Researcher: A tyrosine on a helix, with a glutamate one turn along, marks this site on the ribosomal processing cysteine protease Prp from Acidaminococcaceae. The binder is a nanobody, numbered sequentially along its chain.

The target is: MITIDLYRNHKGEITGFRSQGHAGDAPAGESVICAWVSAATQMALVGLEQQLKYPVDYQVDQDKGVLQVTLQRTPDIKTQTLLGSMETVLYQLAEQCPQDVRIREHGGEMNV

The starting design is: EVQLVESGGGLVQAGGSLRLSCVASGIDVEDDTLAWYRQPPGNERDWVATITEYYTRYADSVKGRFTVSRDNAKNTLYLQMNSLEPEDTATYYCWDQDNQIWGQGTLVTVSS

Structure prediction before any mutation:
């Protein structure tokens, strides 16, 4: 089970996310679902950090399959375009594969 | 033990309405992420709607016609289906994301 936590401020803007776990019983690197989650989340992180040079805090634990990303500045249209695109792809995957991907929403509780 | 029991399926004419119920035990419907899926005859299970603590989402094919809701006092999830079409014919399943549990399904048949 891959769990995606989406964190939002009171305006509904995405301020961070956490991806954790592995899809089903498939070995690491053999799941198409894990690959899609990794591509979507890493694309968002690369977009924020490398393309926008936006200040983010992120943590990676490869043994536990954890990626956590937190915006360190007030969201803007550029950050929300990247994170909204990631969100859309992740929701579509969770809807198609409910036993492999779940999404949890957290309103207004990102301590930055 | 967590259980989900769907009811309210049956035969209805096109343009008609039907309300499905999913009675939950072992959880509080208020706290969980719950969804409706449907499986048309001879096809794969398709996502219909999701309700969380914060929002609802609908498949494009049912948006504006179907409404998901819950009654916390009865610990029941509902799907109100209006303007039914023959393509809505399917077995409808209740899904609890948090516990990864499906109900048994209830058959909806929409005739021309």
């Amino acid at each position: 089970m891959i769990t995606i936590d989406l964190y939002r401020n009171h305006k509904g803007e995405i301020t961070g996310f956490r991806s954790q776990g592995h899809a089903g019983d498939a070995p690491a690197g053999e799941s198409v679902i894990c690959a899609w989650v990794s591509a979507a989340t890493q694309m968002a992180l690369v977009g924020l950090e490398q393309q926008l040079k936006y200040p983010v805090d992120y943590q990676v634990d490869q043994d536990k399959g954890v990626l956590q990303v937190t915006l360190q500045r007030t969201p803007d249209i550029k950050t929300q375009t990247l994170l909204g695109s990631m969100e859309t792809v992740l929701y579509q995957l969770a809807e198609q594969c409910p036993q492999d991907v779940r999404i949890r929403e957290h309103g207004g509780e990102m301590n930055v | 033990e967590v259980q989900l029991v769907e009811s309210g399926g049956g035969l209805v004419q096109a343009g008609g309405s039907l309300r499905l119920s999913c009675v939950a035990s072992g959880i509080d419907v208020e706290d969980d992420t719950l969804a409706w899926y449907r499986q048309p005859p001879g096809n794969e299970r398709d996502w219909v709607a999701t309700i969380t603590e914060y929002y609802t989402r609908y498949a494009d094919s049912v948006k504006g016609r179907f409404t998901v809701s819950r009654d916390n006092a009865k610990n029941t999830l509902y799907l109100q289906m209006n303007s039914l079409e023959p393509e809505d014919t399917a077995t409808y399943y209740c899904w609890d994301q948090d516990n990864q549990i499906w109900g048994q399904g209830t058959l909806v048949t929409v005739s021309s």

How do they meet?

Modeller: All structures and binding effects here are inferred by computation, not observed. The binder's CDR2 loop lies against that tyrosine, Y91, and the glutamates E95 and E105. CDR3 covers the target's M1 and the stretch from P98 to I103, while framework residues Y37, W47 and W102 rest on the target's E95 or P98.

Researcher: What happens with Q to W at position 97 and D to W at position 98 of the binder?

Modeller: Q97 lies against the target's R102 and hydrogen-bonds to the backbone of I103, while D98 only grazes R102. The pair is predicted to be harmful, and no reliable binding pose emerges. Two bulky rings may fit poorly beside this strand.

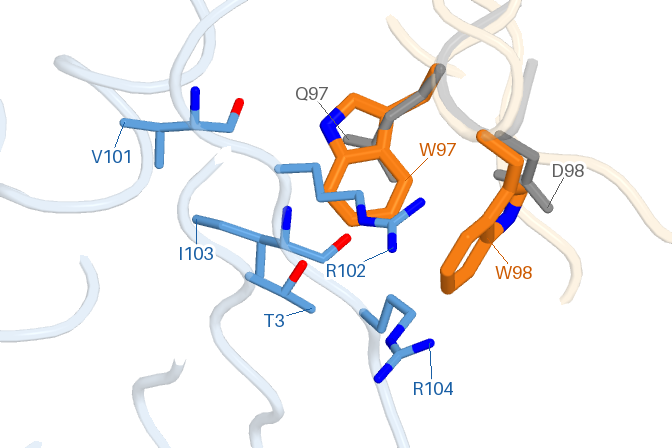
Q to W at position 97 and D to W at position 98, overlaid on the earlier pose near R102 and I103, with old side chains gray, new ones orange and target residues blue. In every panel, a dashed line is a polar contact in that particular model; a bond that most other predictions lack is treated as absent in the text.

Researcher: And R to E at position 57 with Q to R at position 100?

Modeller: R57 leans on the target's Y91 and forms a salt bridge with E95. Q100 touches M1 and hydrogen-bonds to the backbone of P98. Predicted affinity falls, and the binder's placement becomes uncertain. Charge reversal at 57 would put two acids face to face, though either change could be responsible.

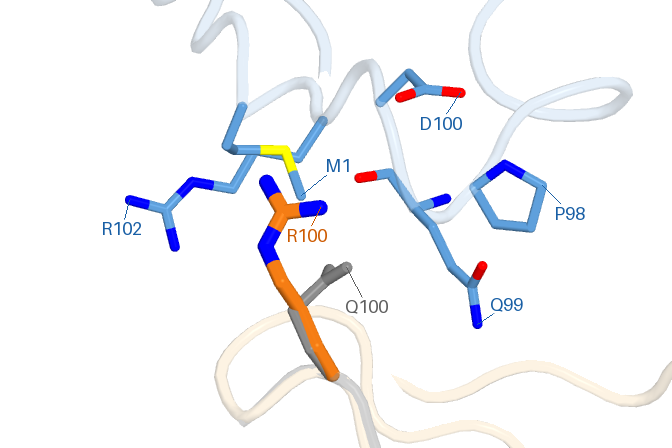
Q to R at position 100, overlaid near the target's M1 and P98.

Researcher: How about R to K at position 57 and Q to D at position 97?

Modeller: These replace the partners of the target's E95 and I103. The variant is computed to be unfavorable, with no dependable pose. Lysine keeps the charge but lacks arginine's flat tip, and aspartate may be too short to reach the backbone.

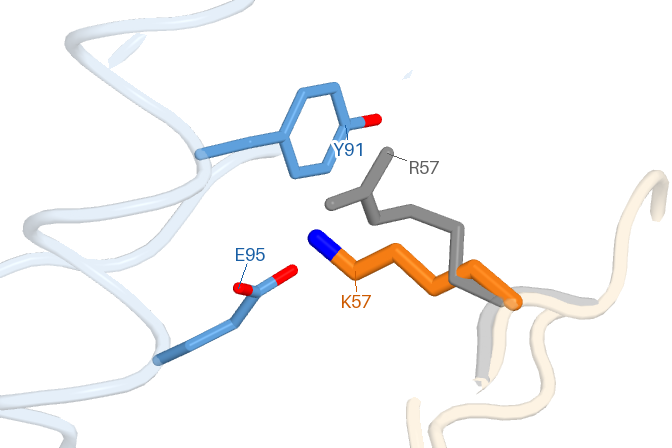
R to K at position 57, overlaid beside the target's Y91 and E95.

Researcher: What of Y to F at position 55 with R to E at position 57?

Modeller: Y55 hydrogen-bonds to the target's Y91 and lies against both it and E105, while R57 pairs with E95. Predicted affinity drops, leaving no clear pose. Repulsion from E95 is plausible, and the effect of losing the hydroxyl cannot be separated out.

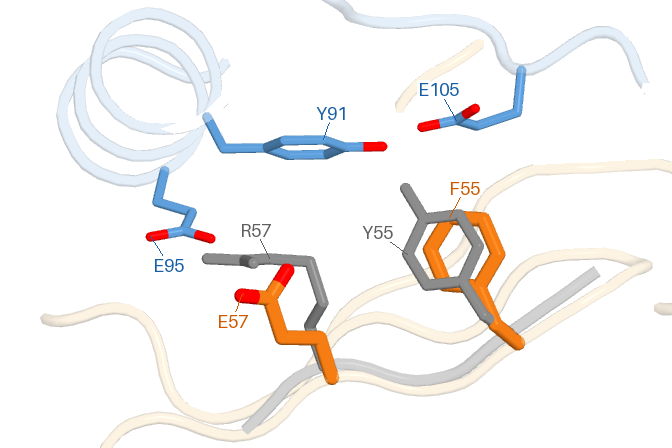
Y to F at position 55 and R to E at position 57, overlaid by the target's Y91, E95 and E105.

Researcher: Suppose we take R to S at position 57 and D to T at position 98.

Modeller: R57 spans the target's Y91 and E95, whereas D98 just brushes R102. This is predicted to be harmful, and the docking is unresolved. Serine has neither the reach nor the charge for a salt bridge, which may account for it.

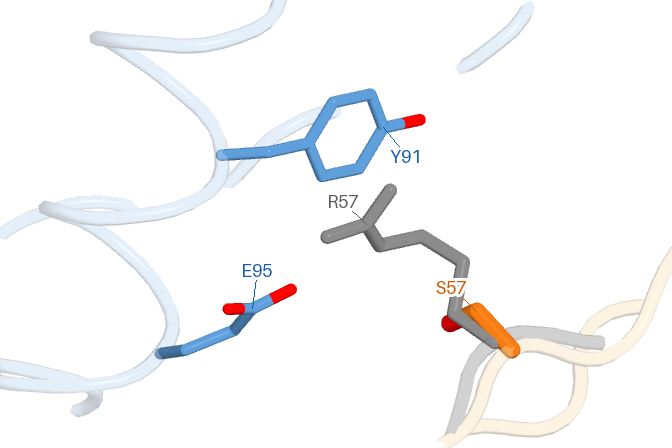
R to S at position 57, overlaid next to the target's Y91 and E95.

Researcher: Next is Y to E at position 55 with R to F at position 57.

Modeller: Both old residues touch the target's Y91, with Y55 also meeting E105 and R57 meeting E95. The result is computed to be unfavorable, without a credible pose. Adding an acid and removing a base probably suits this acidic patch poorly.

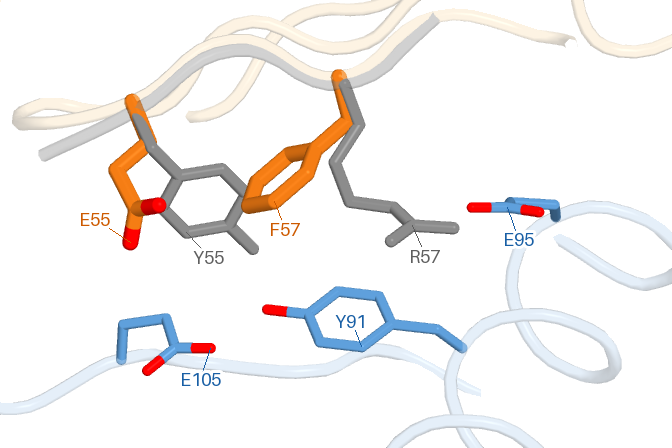
Y to E at position 55 and R to F at position 57, overlaid near the target's Y91, E95 and E105.

Researcher: What about Y to R at position 55 and Q to R at position 97?

Modeller: Y55 sits against the target's Y91 and E105, and Q97 against R102 and I103. Predicted affinity falls, and no arrangement is convincing. Arginine might complement E105, but at 97 it would bring positive charge up to R102.

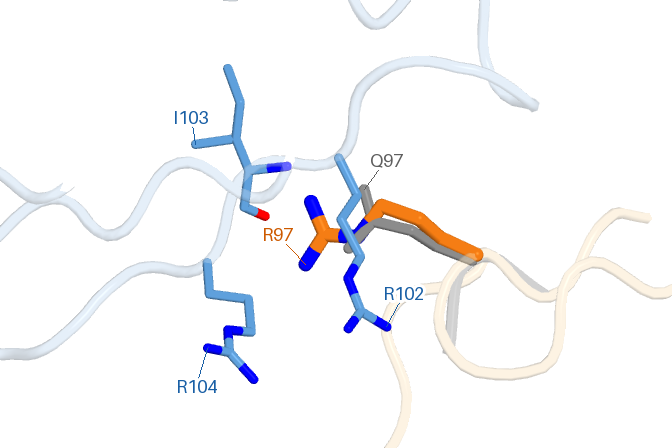
Q to R at position 97, overlaid by the target's R102, I103 and R104.

Researcher: And Q to R at position 97 alongside Q to K at position 100?

Modeller: These glutamines hydrogen-bond to the target's backbone at I103 and P98. Replacing them is predicted to be harmful, with the pose left in doubt. Extra positive charge near the target's R102 may be unwelcome.

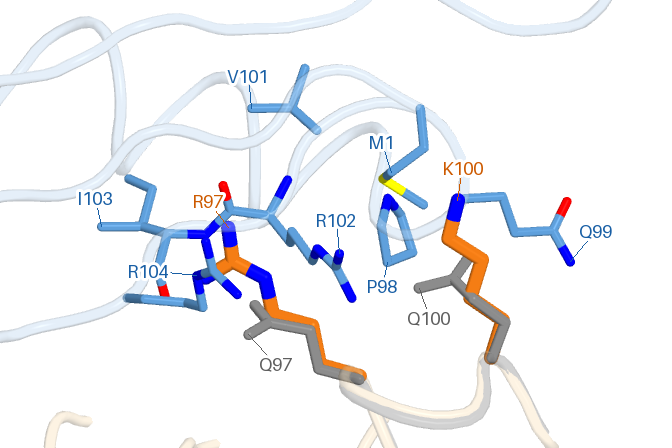
Q to R at position 97 and Q to K at position 100, overlaid around the target's M1, P98 and R102.

Researcher: How does Y to V at position 54 fare with Q to E at position 100?

Modeller: Y54 rests on the target's E105, and Q100 contacts M1 and P98. The combination is computed to be unfavorable and yields no trustworthy pose. Valine has less reach, and glutamate, though shaped like glutamine, cannot donate a hydrogen bond to a backbone carbonyl. Either could matter.

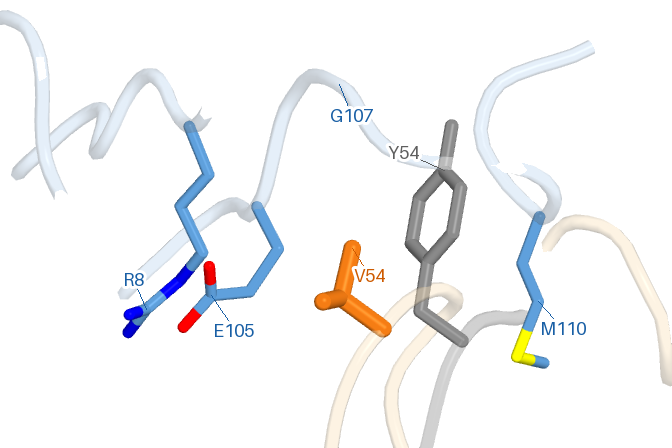
Y to V at position 54, near the target's R8, E105 and M110.

Researcher: Consider Y to N at position 54 and R to Q at position 57.

Modeller: Y54 covers the target's E105, and R57 engages Y91 and E95. Predicted affinity declines, with no settled pose. The amides remain polar, but may not make up for a lost ring and a lost charge.

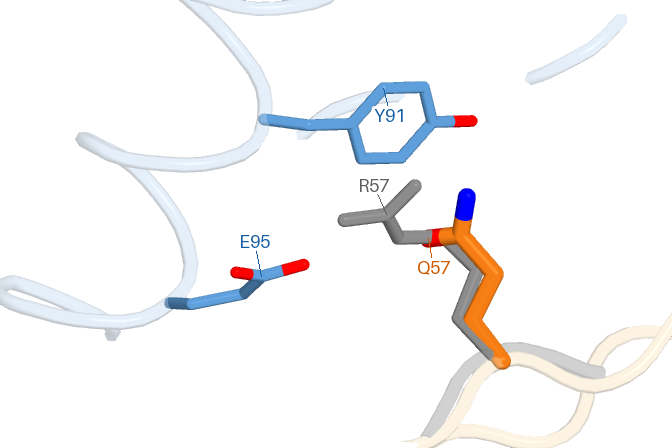
R to Q at position 57, overlaid at the target's Y91 and E95.

Researcher: What about Y to F at position 54 with D to T at position 98?

Modeller: Y54 contacts the target's E105, and D98 scarcely meets R102. The variant is predicted to be harmful, and its placement is unreliable. The contacts offer no clear explanation for such modest changes.

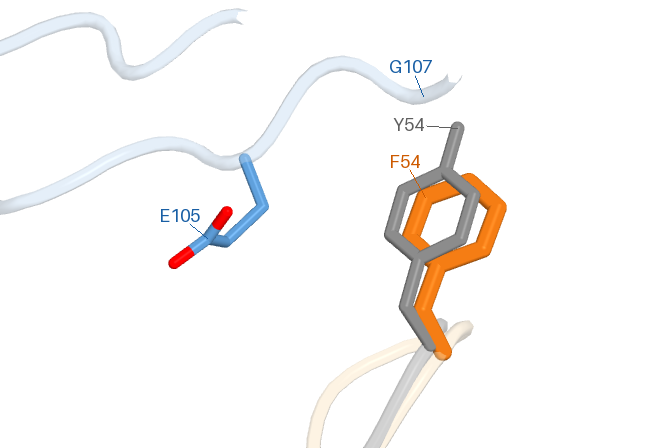
Y to F at position 54, overlaid near the target's E105 and G107.

Researcher: And Q to M at position 97 with Q to L at position 100?

Modeller: Besides bonding to the target's backbone, the glutamines lie against R102 and M1. Predicted affinity falls, and no firm pose appears. Hydrophobic side chains could supply packing but not the amides' hydrogen bonds, a likely cost. The starting design remains the current lead.

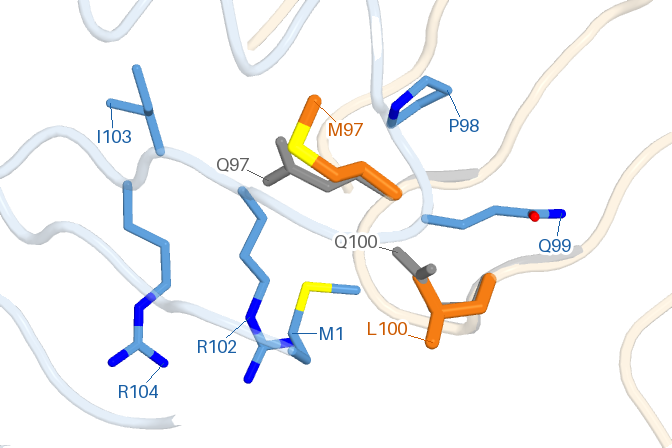
Q to M at position 97 and Q to L at position 100, overlaid near the target's M1, P98, R102 and I103.

Researcher: What follows from T to V at position 33 and T to S at position 52?

Modeller: Neither threonine, in CDR1 and CDR2 respectively, has a stable contact with the target. The pair is predicted to be helpful, and this variant becomes the current lead. V33 still makes no lasting contact, and S52 only skims the target's N111. However, the binder's E53 gains a backbone-to-backbone hydrogen bond with N111, and Y54 now meets M110, while Y55 loses its hydrogen bond to Y91. The effect may be indirect, through how CDR2 sits.

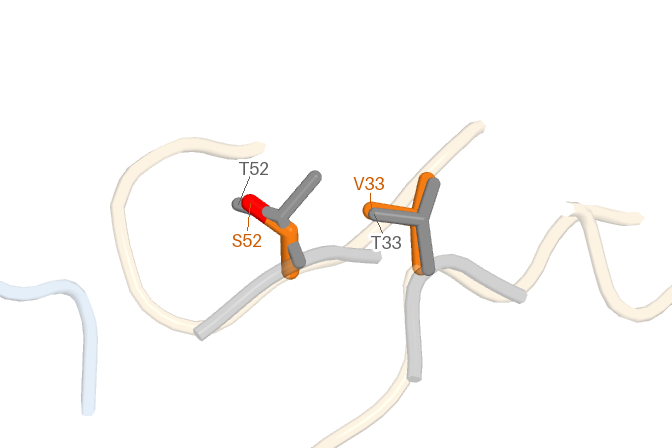
T to V at position 33 and T to S at position 52, with no target residue close enough to draw.

Researcher: On that design, what of R to H at position 57 and W to L at position 95?

Modeller: R57 still pairs with the target's E95 and touches Y91, and the binder's W95 lies on P98. Predicted affinity falls steeply, with no dependable pose. Histidine is shorter and mostly neutral, and leucine offers proline no aromatic face, so two supports may weaken together.

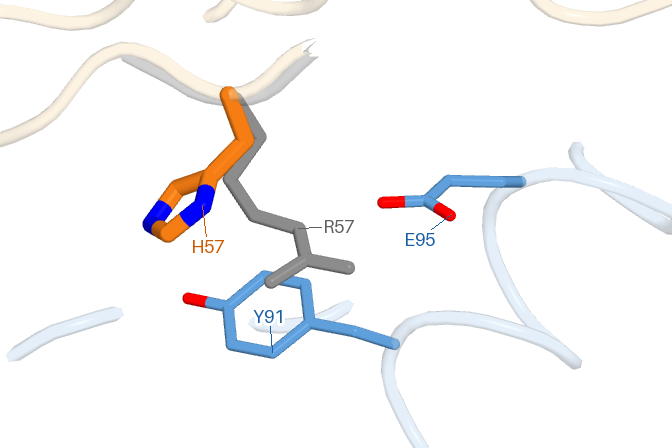
R to H at position 57, overlaid beside the target's Y91 and E95.

Researcher: How about E to S at position 30 and E to N at position 53?

Modeller: E30 has no persistent target contact. E53 touches M110 and has that backbone bond with N111. The variant is computed to be favorable and takes over as the current lead. N53 keeps the same contacts and S30 adds none, so contacts don't explain the gain. Shedding negative charge may help near an acidic surface.

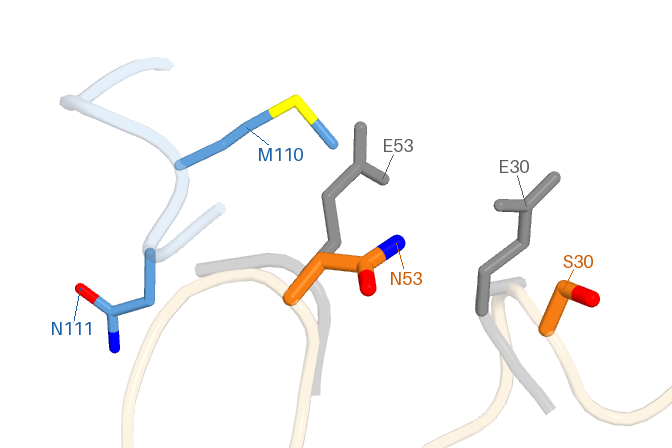
E to S at position 30 and E to N at position 53, with the target's M110 and N111.

Researcher: Then Y to I at position 54 with Y to F at position 55?

Modeller: Y54 now lies against the target's E105 and M110, with a backbone hydrogen bond to N111. Y55 touches Y91 and E105. This is predicted to be very harmful, leaving the pose undetermined. Perhaps two wholly nonpolar side chains suit the area around E105 poorly.

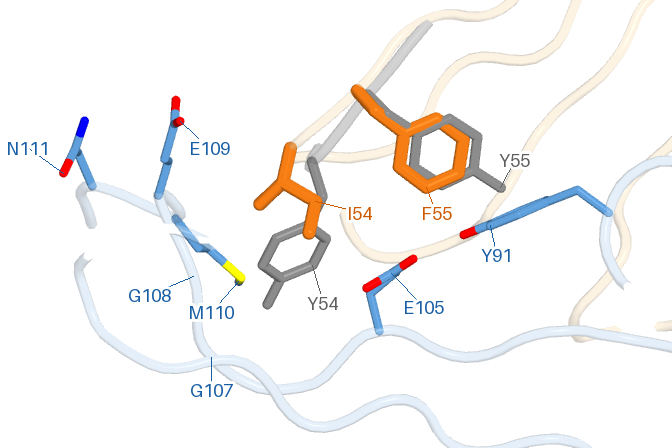
Y to I at position 54 and Y to F at position 55, near the target's Y91, E105, M110 and N111.

Researcher: And Y to F at position 54 with R to T at position 57?

Modeller: Y54 meets the target's E105, M110 and N111, and R57 meets Y91 and E95. The result is computed to be strongly unfavorable, with no believable pose. Threonine cannot keep the salt bridge, and losing the polar group at 54 may also count.

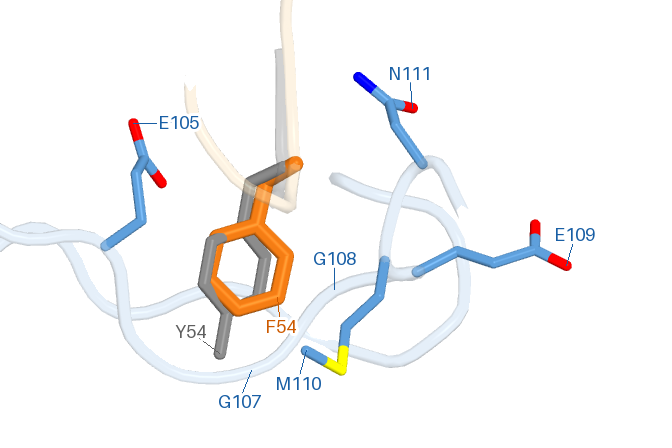
Y to F at position 54, overlaid near the target's E105, M110 and N111.

Researcher: What about Y to H at position 54 and Y to I at position 55?

Modeller: Both tyrosines touch the target's E105, with Y54 also reaching M110 and N111, and Y55 reaching Y91. Predicted affinity rises, making this the current lead. H54 lies against R8 and E105, and I55 against Y91. The binder's T50 now touches Y91 and hydrogen-bonds to E95, and R57 adds packing on E95, though N53 loses its backbone bond to N111. The smaller pair may let CDR2 settle closer to the helix while keeping a polar ring by E105. Neither change can be credited alone.

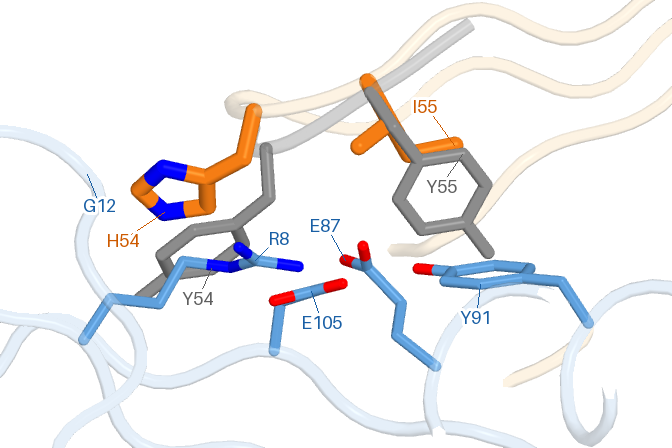
Y to H at position 54 and Y to I at position 55, with the old binder overlaid on the new pose near the target's R8, Y91 and E105.

Researcher: What happens with V to T at position 33 and I to H at position 55?

Modeller: V33 now lightly brushes the target's Y91, I103 and E105, and I55 rests on Y91. Predicted affinity falls sharply. T33 and H55 keep those contacts, but T50 no longer lies against Y91. More polar side chains may spoil the hydrophobic fit around that ring.

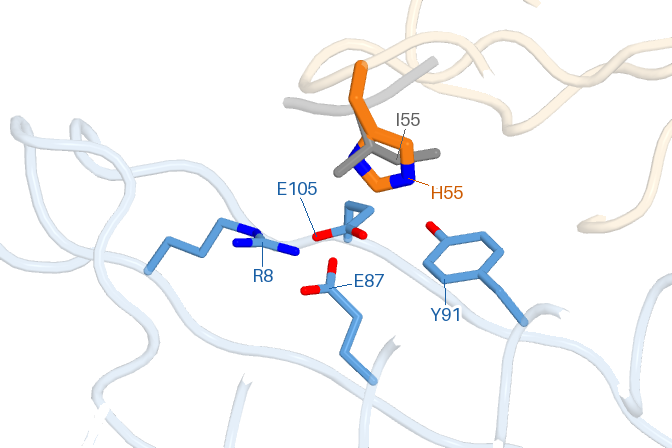
I to H at position 55, near the target's R8, E87, Y91 and E105.

Researcher: Which design is best overall?

Modeller: The one carrying S30, V33, S52, N53, H54 and I55. It is predicted to bind far better than the start, with a confidently modelled interface.

Its sequence is: EVQLVESGGGLVQAGGSLRLSCVASGIDVSDDVLAWYRQPPGNERDWVATISNHITRYADSVKGRFTVSRDNAKNTLYLQMNSLEPEDTATYYCWDQDNQIWGQGTLVTVSS

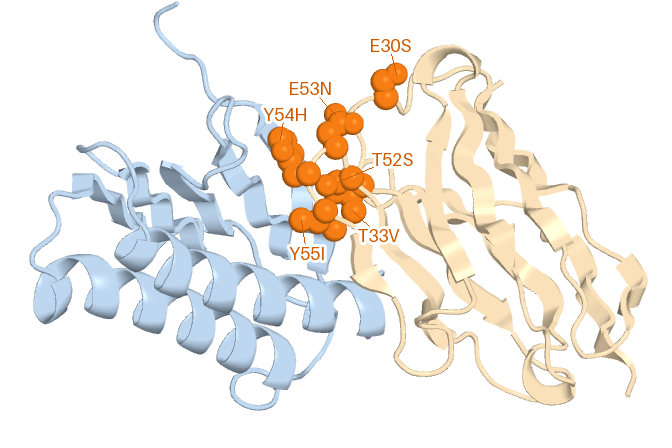
The final complex, with the target pale blue, the binder pale orange and side chains that differ from the start as orange spheres.

Researcher: So what does this target want from a binder?

Modeller: The predictions favor arginine at 57 and threonine at 50 against the target's Y91 and E95, supported by the binder's W47 and by Y37, which hydrogen-bonds to the E95 backbone. The target's P98 takes aromatic cover from the binder's Y37, W95 and W102. Glutamines at 97 and 100 supply hydrogen bonds to the backbone of I103 and P98, and the backbone of the binder's D98 bonds to R102.

They also favor a polar ring at 54 by R8 and E105, paired with isoleucine at 55 on Y91 and valine nearby at 33, and neutral residues at 30 and 53. Changes always came in pairs, so individual roles are inferences. On that basis, avoid replacing R57 or either glutamine, adding acids opposite E95 and E105, putting bulk or positive charge beside R102, or making 33 and 55 polar together.